Recognition of an Allofrancisella lysozyme inhibitor domain by an antibody Fv

The site on this Allofrancisella protein, which contains a C-type lysozyme inhibitor domain, posed a problem of mixed chemistry. Loops bearing acidic groups lay among strands with basic and aromatic side chains, so a binder had to accommodate opposite charges and nonpolar surface together.

Target: MRKIKCLSIYFLLFIYACLECYSYALDVEKDAQSIFVDNKKEEIILTFYSLSDKSLSFIKLIYQGKEYTLPQVVSADGARFDDGRDIAIWLKGDRLYLDKNNQTFQRKEFFLDTSK

Starting Fv: VH: QVQLPESGPRLVKPSETLSLTCSVSGESISNARGESTWIRQHPGKGLEWIGNIDGSGFIEYSPSLKTRLTISIDTSKNQFYLRLNSATAADTAVYYCARKFSNTGKVFSDDYDIDVWGQGTTVTVSS VL: DIVMTQSPLSLPVTPGEPASISCRSSQSLLDVFGNNLLDWYLQKPGQSPQLLIYLASNRFSGVPDRFSGSGSGTYFTLKISRVEAEDVGVYYCMQTFGPPRTFGQGTKVEIK

The two are predicted to dock like this:
Amino acid sequence: MRKIKCLSIYFLLFIYACLECYSYALDVEKDAQSIFVDNKKEEIILTFYSLSDKSLSFIKLIYQGKEYTLPQVVSADGARFDDGRDIAIWLKGDRLYLDKNNQTFQRKEFFLDTSK
Amino acid sequence: QVQLPESGPRLVKPSETLSLTCSVSGESISNARGESTWIRQHPGKGLEWIGNIDGSGFIEYSPSLKTRLTISIDTSKNQFYLRLNSATAADTAVYYCARKFSNTGKVFSDDYDIDVWGQGTTVTVSS
Amino acid sequence: DIVMTQSPLSLPVTPGEPASISCRSSQSLLDVFGNNLLDWYLQKPGQSPQLLIYLASNRFSGVPDRFSGSGSGTYFTLKISRVEAEDVGVYYCMQTFGPPRTFGQGTKVEIK
């Protein structure tokens, strides 16, 4: 009887600690995936993600066999995603503009691939 | 509070360059949430988008005007500019500068489009 | 270029009656995020255009609730539930989906 009461209180404390952990957990949600192509048939694969509390939106970008993770940044128009060092993109309508190595004069244009 | 008065010559001779200035007050032209735009209205006709420039320096031009068109900014004067070379009678219009402002700077929220317009300036292209 | 077609081009109205203006695009204006990239503007006589509706259905700040926008894809409607004398002017739809941004021809609303 006394051992059962002691085990019950420890079990309740464990459940309370687990509930507090779950209350603060953030999950990554996959929102969508799209493929963009240029006039040379190169592909960009974008996967859109957000945190479960909506505090951050970001993308995974696959281009030329490399993967990049770009957070969303402030923009006046459309959606901009920028890692601050290697690569940035701008999305509007069915268009994607890509800047690599922070070289805006070499900006490349891609269009949404609706064939798939 | 934001104001965008246009200024420049009201009469331009054919083949000459149409040049306009938009003087922005009430906010910085380099605001990351703002985009500066030129739009014109032909006599007795509708509105035509000319082009825009944003705070990151990205410029879009109307394809039909692109070969004659330059849009630029001077952040130290808080102004942006329109130059249209080889003017013709078809360029006679009321010219507006305007701004697009994004309420949050991000997609998936209440994003405005062109929410502030200048008063417009009439430019006539005639001999 | 995306062609925007408004109907009607002229709309005489009686104050207190409803009004409806349609706008059709030559292609879908639905972007990769699920937004319809269409705005409505009003140009009152002697004034610059002013924003009424953005993203097809959102009323801009200070616009009376008698104005509403609806539609998706290629067909959009602006409705005025009870027209007032101050609502006269030319109404334009504009798409921002592709370059160039393009306007409809305008719908002139005037009192009978």
């Amino acid at each position: 009887m006394r051992k059962i009461k002691c085990l019950s209180i420890y079990f309740l404390l464990f459940i309370y600690a687990c509930l507090e952990c779950y209350s603060y957990a953030l999950d990554v949600e996959k929102d969508a995936q799209s493929i963009f192509v240029d006039n040379k048939k190169e592909e960009i694969i974008l996967t859109f993600y957000s945190l479960s509390d909506k505090s951050l939106s970001f993308i995974k970008l696959i281009y030329q066999g490399k993967e990049y993770t770009l957070p969303q940044v402030v923009s006046a128009d459309g959606a901009r995603f920028d890692d601050g060092r290697d690569i940035a993109i701008w999305l509007k309508g069915d268009r994607l503009y890509l800047d690599k190595n922070n070289q805006t004069f070499q900006r490349k244009e891609f269009f949404l691939d609706t064939s798939k | 509070q934001v104001q965008l008065p246009e200024s420049g010559p009201r009469l331009v001779k054919p083949s000459e360059t149409l040049s306009l200035t938009c003087s922005v007050s009430g906010e910085s032209i380099s605001n990351a949430r703002g985009e500066s735009t030129w739009i014109r209205q032909h006599p007795g006709k509708g509105l035509e988008w000319i082009g825009n420039i944003d705070g990151s320096g990205f410029i879009e031009y109307s394809p039909s005007l692109k070969t004659r068109l330059t849009i630029s900014i001077d952040t130290s004067k808080n102004q942006f500019y329109l130059r249209l070379n080889s003017a013709t009678a078809a360029d006679t219009a009321v010219y507006y500068c305007a701004r697009k402002f994004s309420n949050t700077g991000k997609v998936f929220s209440d994003d405005y489009d062109i929410d502030v317009w200048g008063q417009g300036t009439t430019v006539t292209v005639s001999s | 270029d995306i062609v925007m077609t408004q109907s009607p081009l002229s709309l005489p109205v009686t104050p207190g009656e409803p009004a409806s203006i349609s706008c059709r695009s030559s292609q879908s204006l639905l972007d990769v995020f699920g937004n319809n990239l269409l705005d409505w503007y009003l140009q009152k006589p002697g004034q610059s255009p002013q924003l009424l509706i953005y993203l097809a259905s959102n009323r801009f700040s200070g616009v009376p609730d008698r104005f509403s926008g609806s539609g998706s894809g290629t067909y959009f409607t602006l409705k005025i539930s009870r027209v007032e004398a101050e609502d006269v002017g030319v109404y334009y739809c504009m798409q921002t989906f592709g370059p160039p941004r393009t306007f409809g021809q305008g719908t002139k609303v005037e009192i009978k």

The structures and binding outcomes are all predictions, with no measured affinities behind them. Numbering is sequential along each chain; antibody residues are marked heavy-chain or light-chain, and all others are the target's. Each mutant was made from, and compared with, the incumbent, the best design up to that point.

1. Swapping heavy-chain Phe58 to Met and heavy-chain Lys106 to Arg left predicted binding about unchanged. In CDR-H2, the methionine kept the ring's contact with Trp90 but not with Arg107. In CDR-H3, the arginine still lay against Gln72 and added a hydrogen bond through backbone. These differences may have been minor or may have cancelled, and the starting design remained the incumbent.

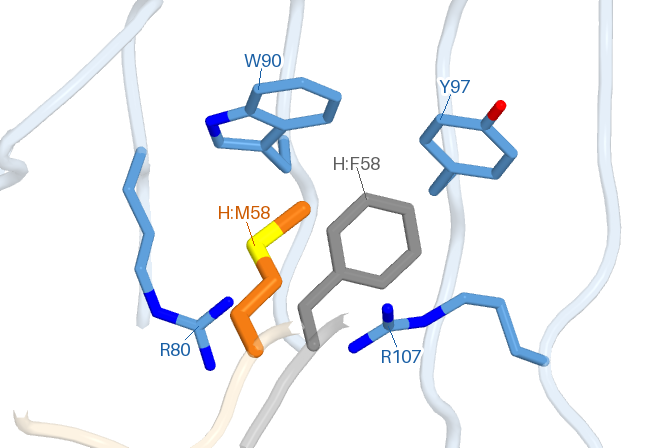
Heavy-chain Phe58 to Met beside Trp90 and Arg107, with the old side chain gray, the new one orange and target residues blue. The close-ups each come from a single predicted structure, whose polar contacts are dashed; the discussion ignores those that don't recur across predictions.

2. With heavy-chain Val107 to Tyr and light-chain Pro99 to Val, the mutant was predicted to bind better. The CDR-H3 tyrosine covered Gly78 as well as Ala79, small residues that plausibly left room for a flat ring. The CDR-L3 valine met Arg95 as the proline had. Light-chain Phe97 gained a backbone hydrogen bond with Asp94, while light-chain Thr96 lost one to Lys92. Neither swap could be credited alone, and both passed into the new incumbent.

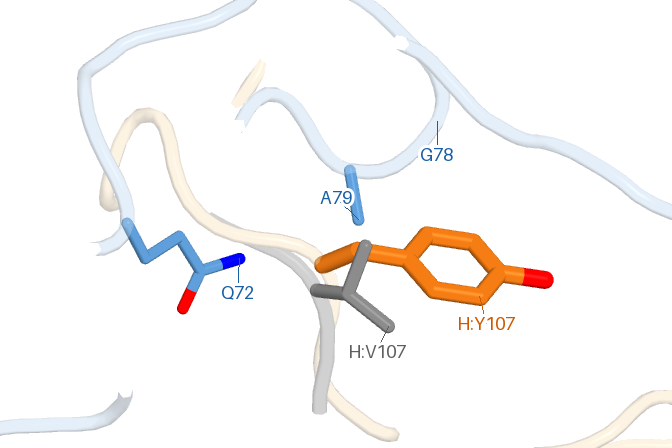
Heavy-chain Val107 to Tyr near Gln72, Gly78 and Ala79.

3. Heavy-chain Glu35 to Leu together with heavy-chain Lys100 to Gly was computed to be strongly unfavorable. The CDR-H1 leucine touched Ala76 and removed a like charge from beside Asp77, but the glycine gave up the lysine's salt bridge to that aspartate. The Fv settled differently, and heavy-chain Glu60 lost its salt bridge with Arg95. Losing these ion pairs probably outweighed any relief of repulsion.

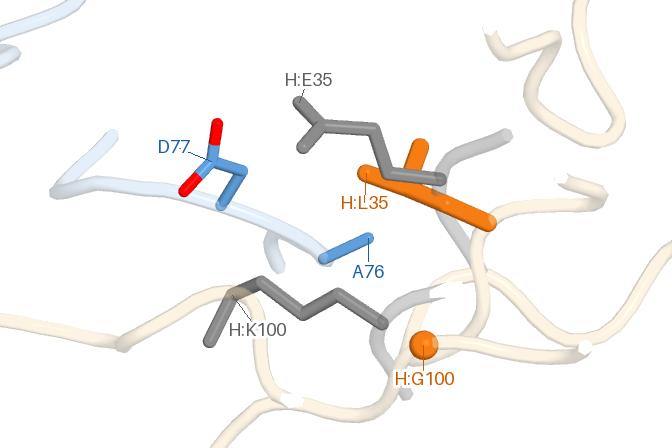
Heavy-chain Glu35 to Leu and Lys100 to Gly near Ala76 and Asp77.

4. Heavy-chain Arg33 to Gly and heavy-chain Gly105 to Arg gave a mutant inferior by the score. The CDR-H1 position only grazed the target with either residue. The new CDR-H3 arginine reached Val74, but the glycine's backbone hydrogen bond with Ser75 disappeared, as did that between heavy-chain Ala32 and Ala76. Moving glycines may have altered the loop shapes that allowed this pairing.

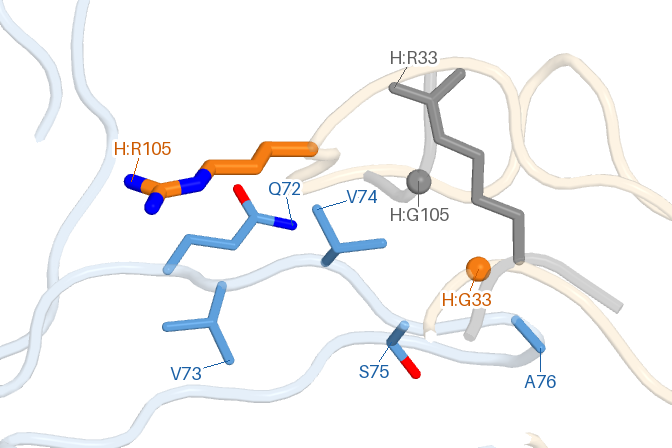
Heavy-chain Gly105 to Arg and Arg33 to Gly along the target segment from Gln72 to Ala76.

5. The mutant with heavy-chain Phe58 to Tyr and light-chain Phe97 to Leu was predicted to bind far worse. The tyrosine exchanged a contact with Tyr97 for one with Arg80, while the leucine preserved its predecessor's contacts with Gly93, Asp94 and Arg95. These local changes hardly explained so large a decline. Elsewhere, however, heavy-chain Lys100 lost its salt bridge to Asp77, and light-chain Leu37 left Lys92.

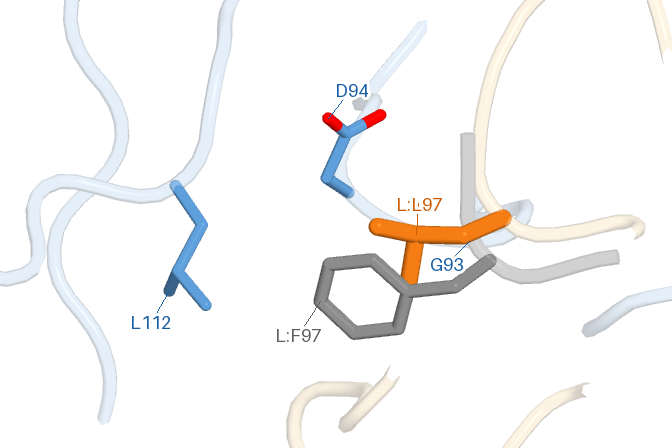
Light-chain Phe97 to Leu near Gly93, Asp94 and Leu112.

6. Heavy-chain Ser102 to Leu, paired with light-chain Leu37 to Gly, was greatly inferior by the score. The serine had rested against Ala76 and the CDR-L1 leucine against Lys92; neither replacement held a lasting contact. The Fv moved, and heavy-chain Phe58 came away from Trp90. Added bulk beside one target loop and lost nonpolar surface beside Lys92 could each have contributed.

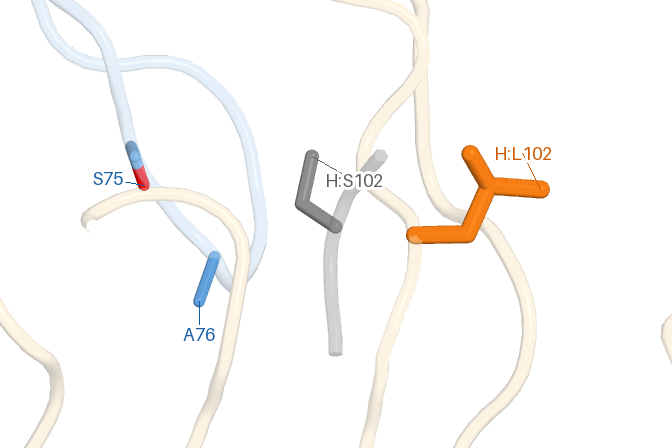
Heavy-chain Ser102 to Leu near Ser75 and Ala76.

7. Heavy-chain Phe58 to Leu and heavy-chain Asp115 to Gln were together computed to be favorable. The leucine retained Trp90 and Tyr97 while releasing Arg107, suggesting that an aliphatic group sufficed against these rings. The other position, in CDR-H3, made no consistent target contact before or after losing its charge. The contacts did not reveal the source of the gain, and this mutant became the incumbent.

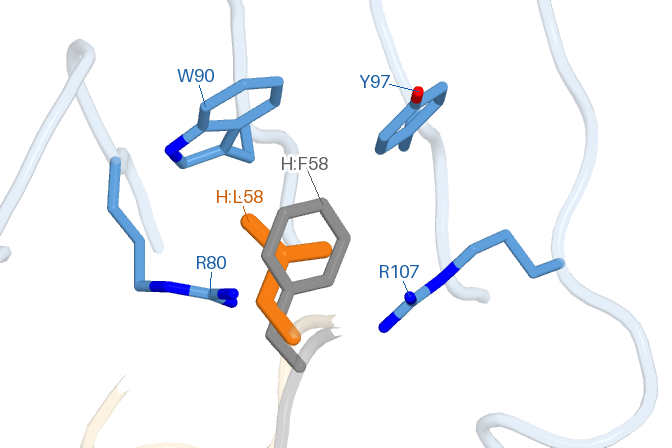
Heavy-chain Phe58 to Leu near Trp90, Tyr97 and Arg107.

8. Predicted binding worsened with heavy-chain Ala32 to Asp and light-chain Val32 to Trp. The aspartate kept the backbone hydrogen bond with Ala76 but brought a charge against nonpolar Val74. The CDR-L1 tryptophan retained Phe48 and met Leu91 in place of Leu112. Either the cost of desolvating a carboxylate or a poorer fit of the large indole might have been responsible.

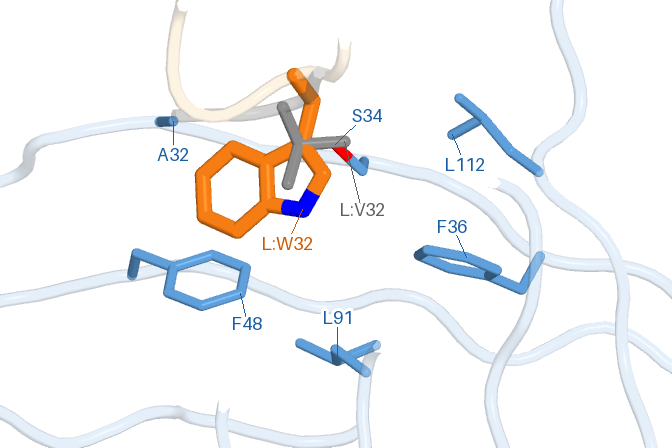
Light-chain Val32 to Trp near Phe48, Leu91 and Leu112.

9. Swapping heavy-chain Phe108 to Leu and light-chain Leu37 to Glu was computed to be unfavorable. The new leucine met Gln72, which the ring had only brushed, and the glutamate added a salt bridge to the existing contact with Lys92. Meanwhile, heavy-chain Gly105 lost its hydrogen bond with Ser75. An ion pair must repay the cost of shedding water, and this one may not have done so.

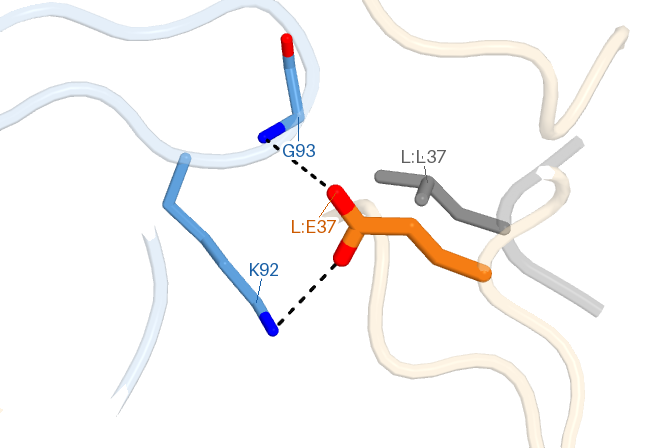
Light-chain Leu37 to Glu near Lys92 and Gly93.

10. Heavy-chain Gly34 to Ala with heavy-chain Phe108 to Ile was about level by the score, so the incumbent stayed. The alanine skimmed Ala76 as the glycine had, and the isoleucine lost the ring's marginal contacts with Ser57 and Gln72. Both positions appeared peripheral. Heavy-chain Gly105 again lost its bond with Ser75, so that loss alone did not seem decisive.

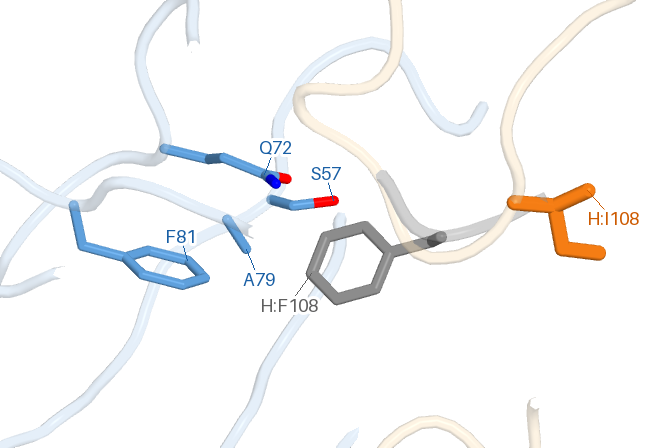
Heavy-chain Phe108 to Ile near Ser57, Gln72, Ala79 and Phe81.

11. A mutant carrying heavy-chain Arg33 to Tyr and heavy-chain Asp54 to Ala was predicted to bind worse. The tyrosine lay against Val74, as the arginine did in the incumbent, and the CDR-H2 alanine lost a faint contact with Ala76. The backbone hydrogen bonds to Ser75 and Ala76 both vanished, suggesting that the swaps disturbed loop alignment indirectly.

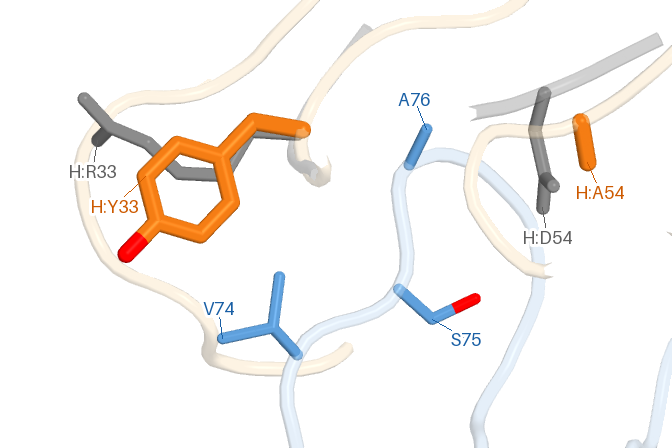
Heavy-chain Arg33 to Tyr and Asp54 to Ala near Val74, Ser75 and Ala76.

12. Heavy-chain Arg33 to Gln plus light-chain Phe97 to His proved inferior by the score. The glutamine still touched Val74, and the histidine kept the contacts and backbone bonds along Gly93 to Arg95, leaving no clear local explanation. Farther away, heavy-chain Tyr107 left Gly78 and Ala79, and heavy-chain Lys106 left Gln72.

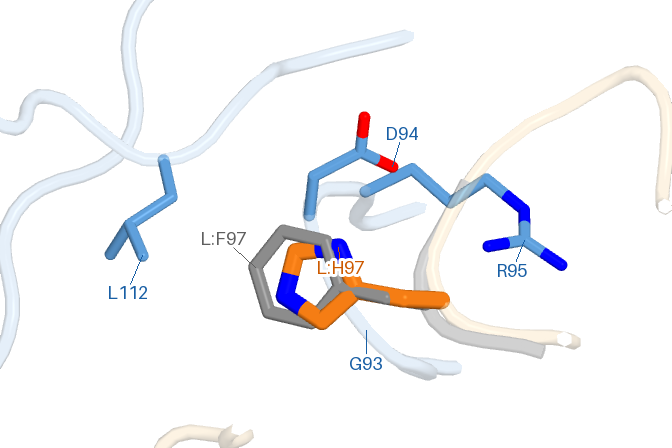
Light-chain Phe97 to His near Gly93, Asp94 and Arg95.

13. Combining heavy-chain Lys106 to Ser with light-chain Phe97 to His was computed to be unfavorable. The short serine no longer reached Gln72. The histidine again preserved local contacts, and heavy-chain Tyr107 again left Gly78 and Ala79. The recurrence cast suspicion on the more polar ring, although it was never tested alone.

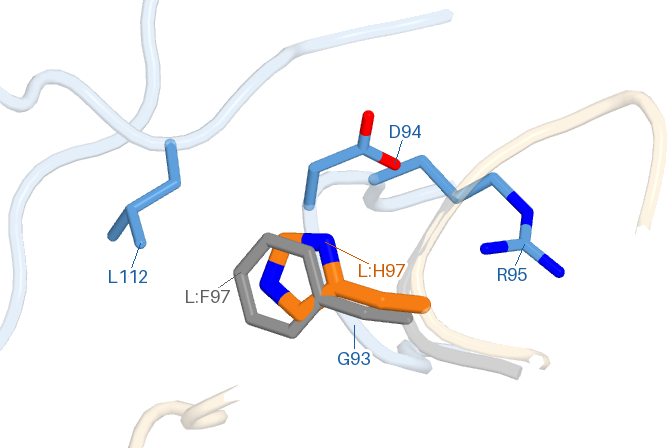
Light-chain Phe97 to His with Gly93, Asp94, Arg95 and Leu112.

14. With heavy-chain Leu58 to Val and light-chain Leu37 to Pro, the Fv was predicted to bind worse. The shorter valine held Trp90 but lost Tyr97, and the proline scarcely reached Lys92. The Fv changed position, and heavy-chain Glu60 lost its hydrogen bond to Tyr97. Reduced reach at either site, or proline's constraint on the backbone, was a plausible cause.

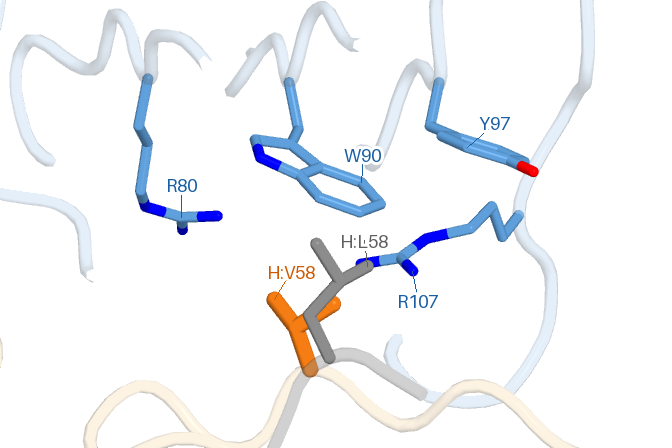
Heavy-chain Leu58 to Val near Trp90 and Tyr97.

The best design was mutant 7, carrying heavy-chain Phe58 to Leu, Val107 to Tyr and Asp115 to Gln, and light-chain Pro99 to Val. It was predicted to bind far better than the starting Fv, with a confidently modelled interface.

Final Fv: VH: QVQLPESGPRLVKPSETLSLTCSVSGESISNARGESTWIRQHPGKGLEWIGNIDGSGLIEYSPSLKTRLTISIDTSKNQFYLRLNSATAADTAVYYCARKFSNTGKYFSDDYDIQVWGQGTTVTVSS VL: DIVMTQSPLSLPVTPGEPASISCRSSQSLLDVFGNNLLDWYLQKPGQSPQLLIYLASNRFSGVPDRFSGSGSGTYFTLKISRVEAEDVGVYYCMQTFGVPRTFGQGTKVEIK

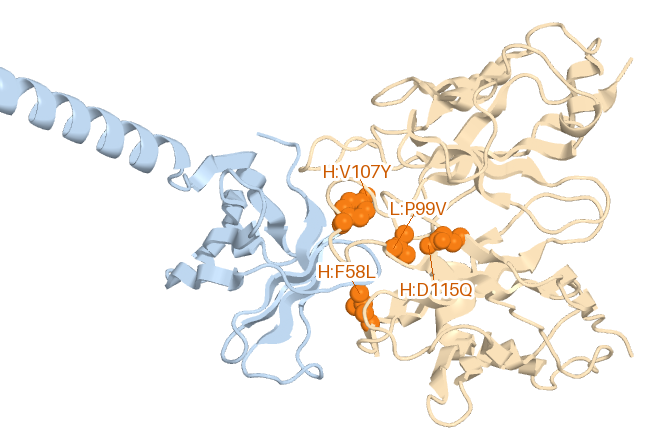
The final complex, with the target pale blue, the binder pale orange and side chains that differ from the start as orange spheres.

The predictions favored cationic partners for Asp77, supplied by heavy-chain Lys100 and light-chain Arg101, and an acidic partner for Arg95, heavy-chain Glu60. Heavy-chain Ala32 and Gly105 and light-chain Phe97 paired with the target's loop backbones. Around these polar contacts, the favored design placed aromatic heavy-chain Tyr107 over Gly78 and Ala79, aliphatic heavy-chain Leu58 against Trp90 and Tyr97, and nonpolar light-chain Val32 and Phe33 against Phe48.

Because swaps came in pairs, the cautions are tentative. The predictions disfavored mutants that removed the heavy-chain Lys100 charge, enlarged heavy-chain Ser102 or light-chain Val32, or replaced heavy-chain Arg33, light-chain Leu37 or light-chain Phe97, even when the new residue kept its contacts or added a salt bridge.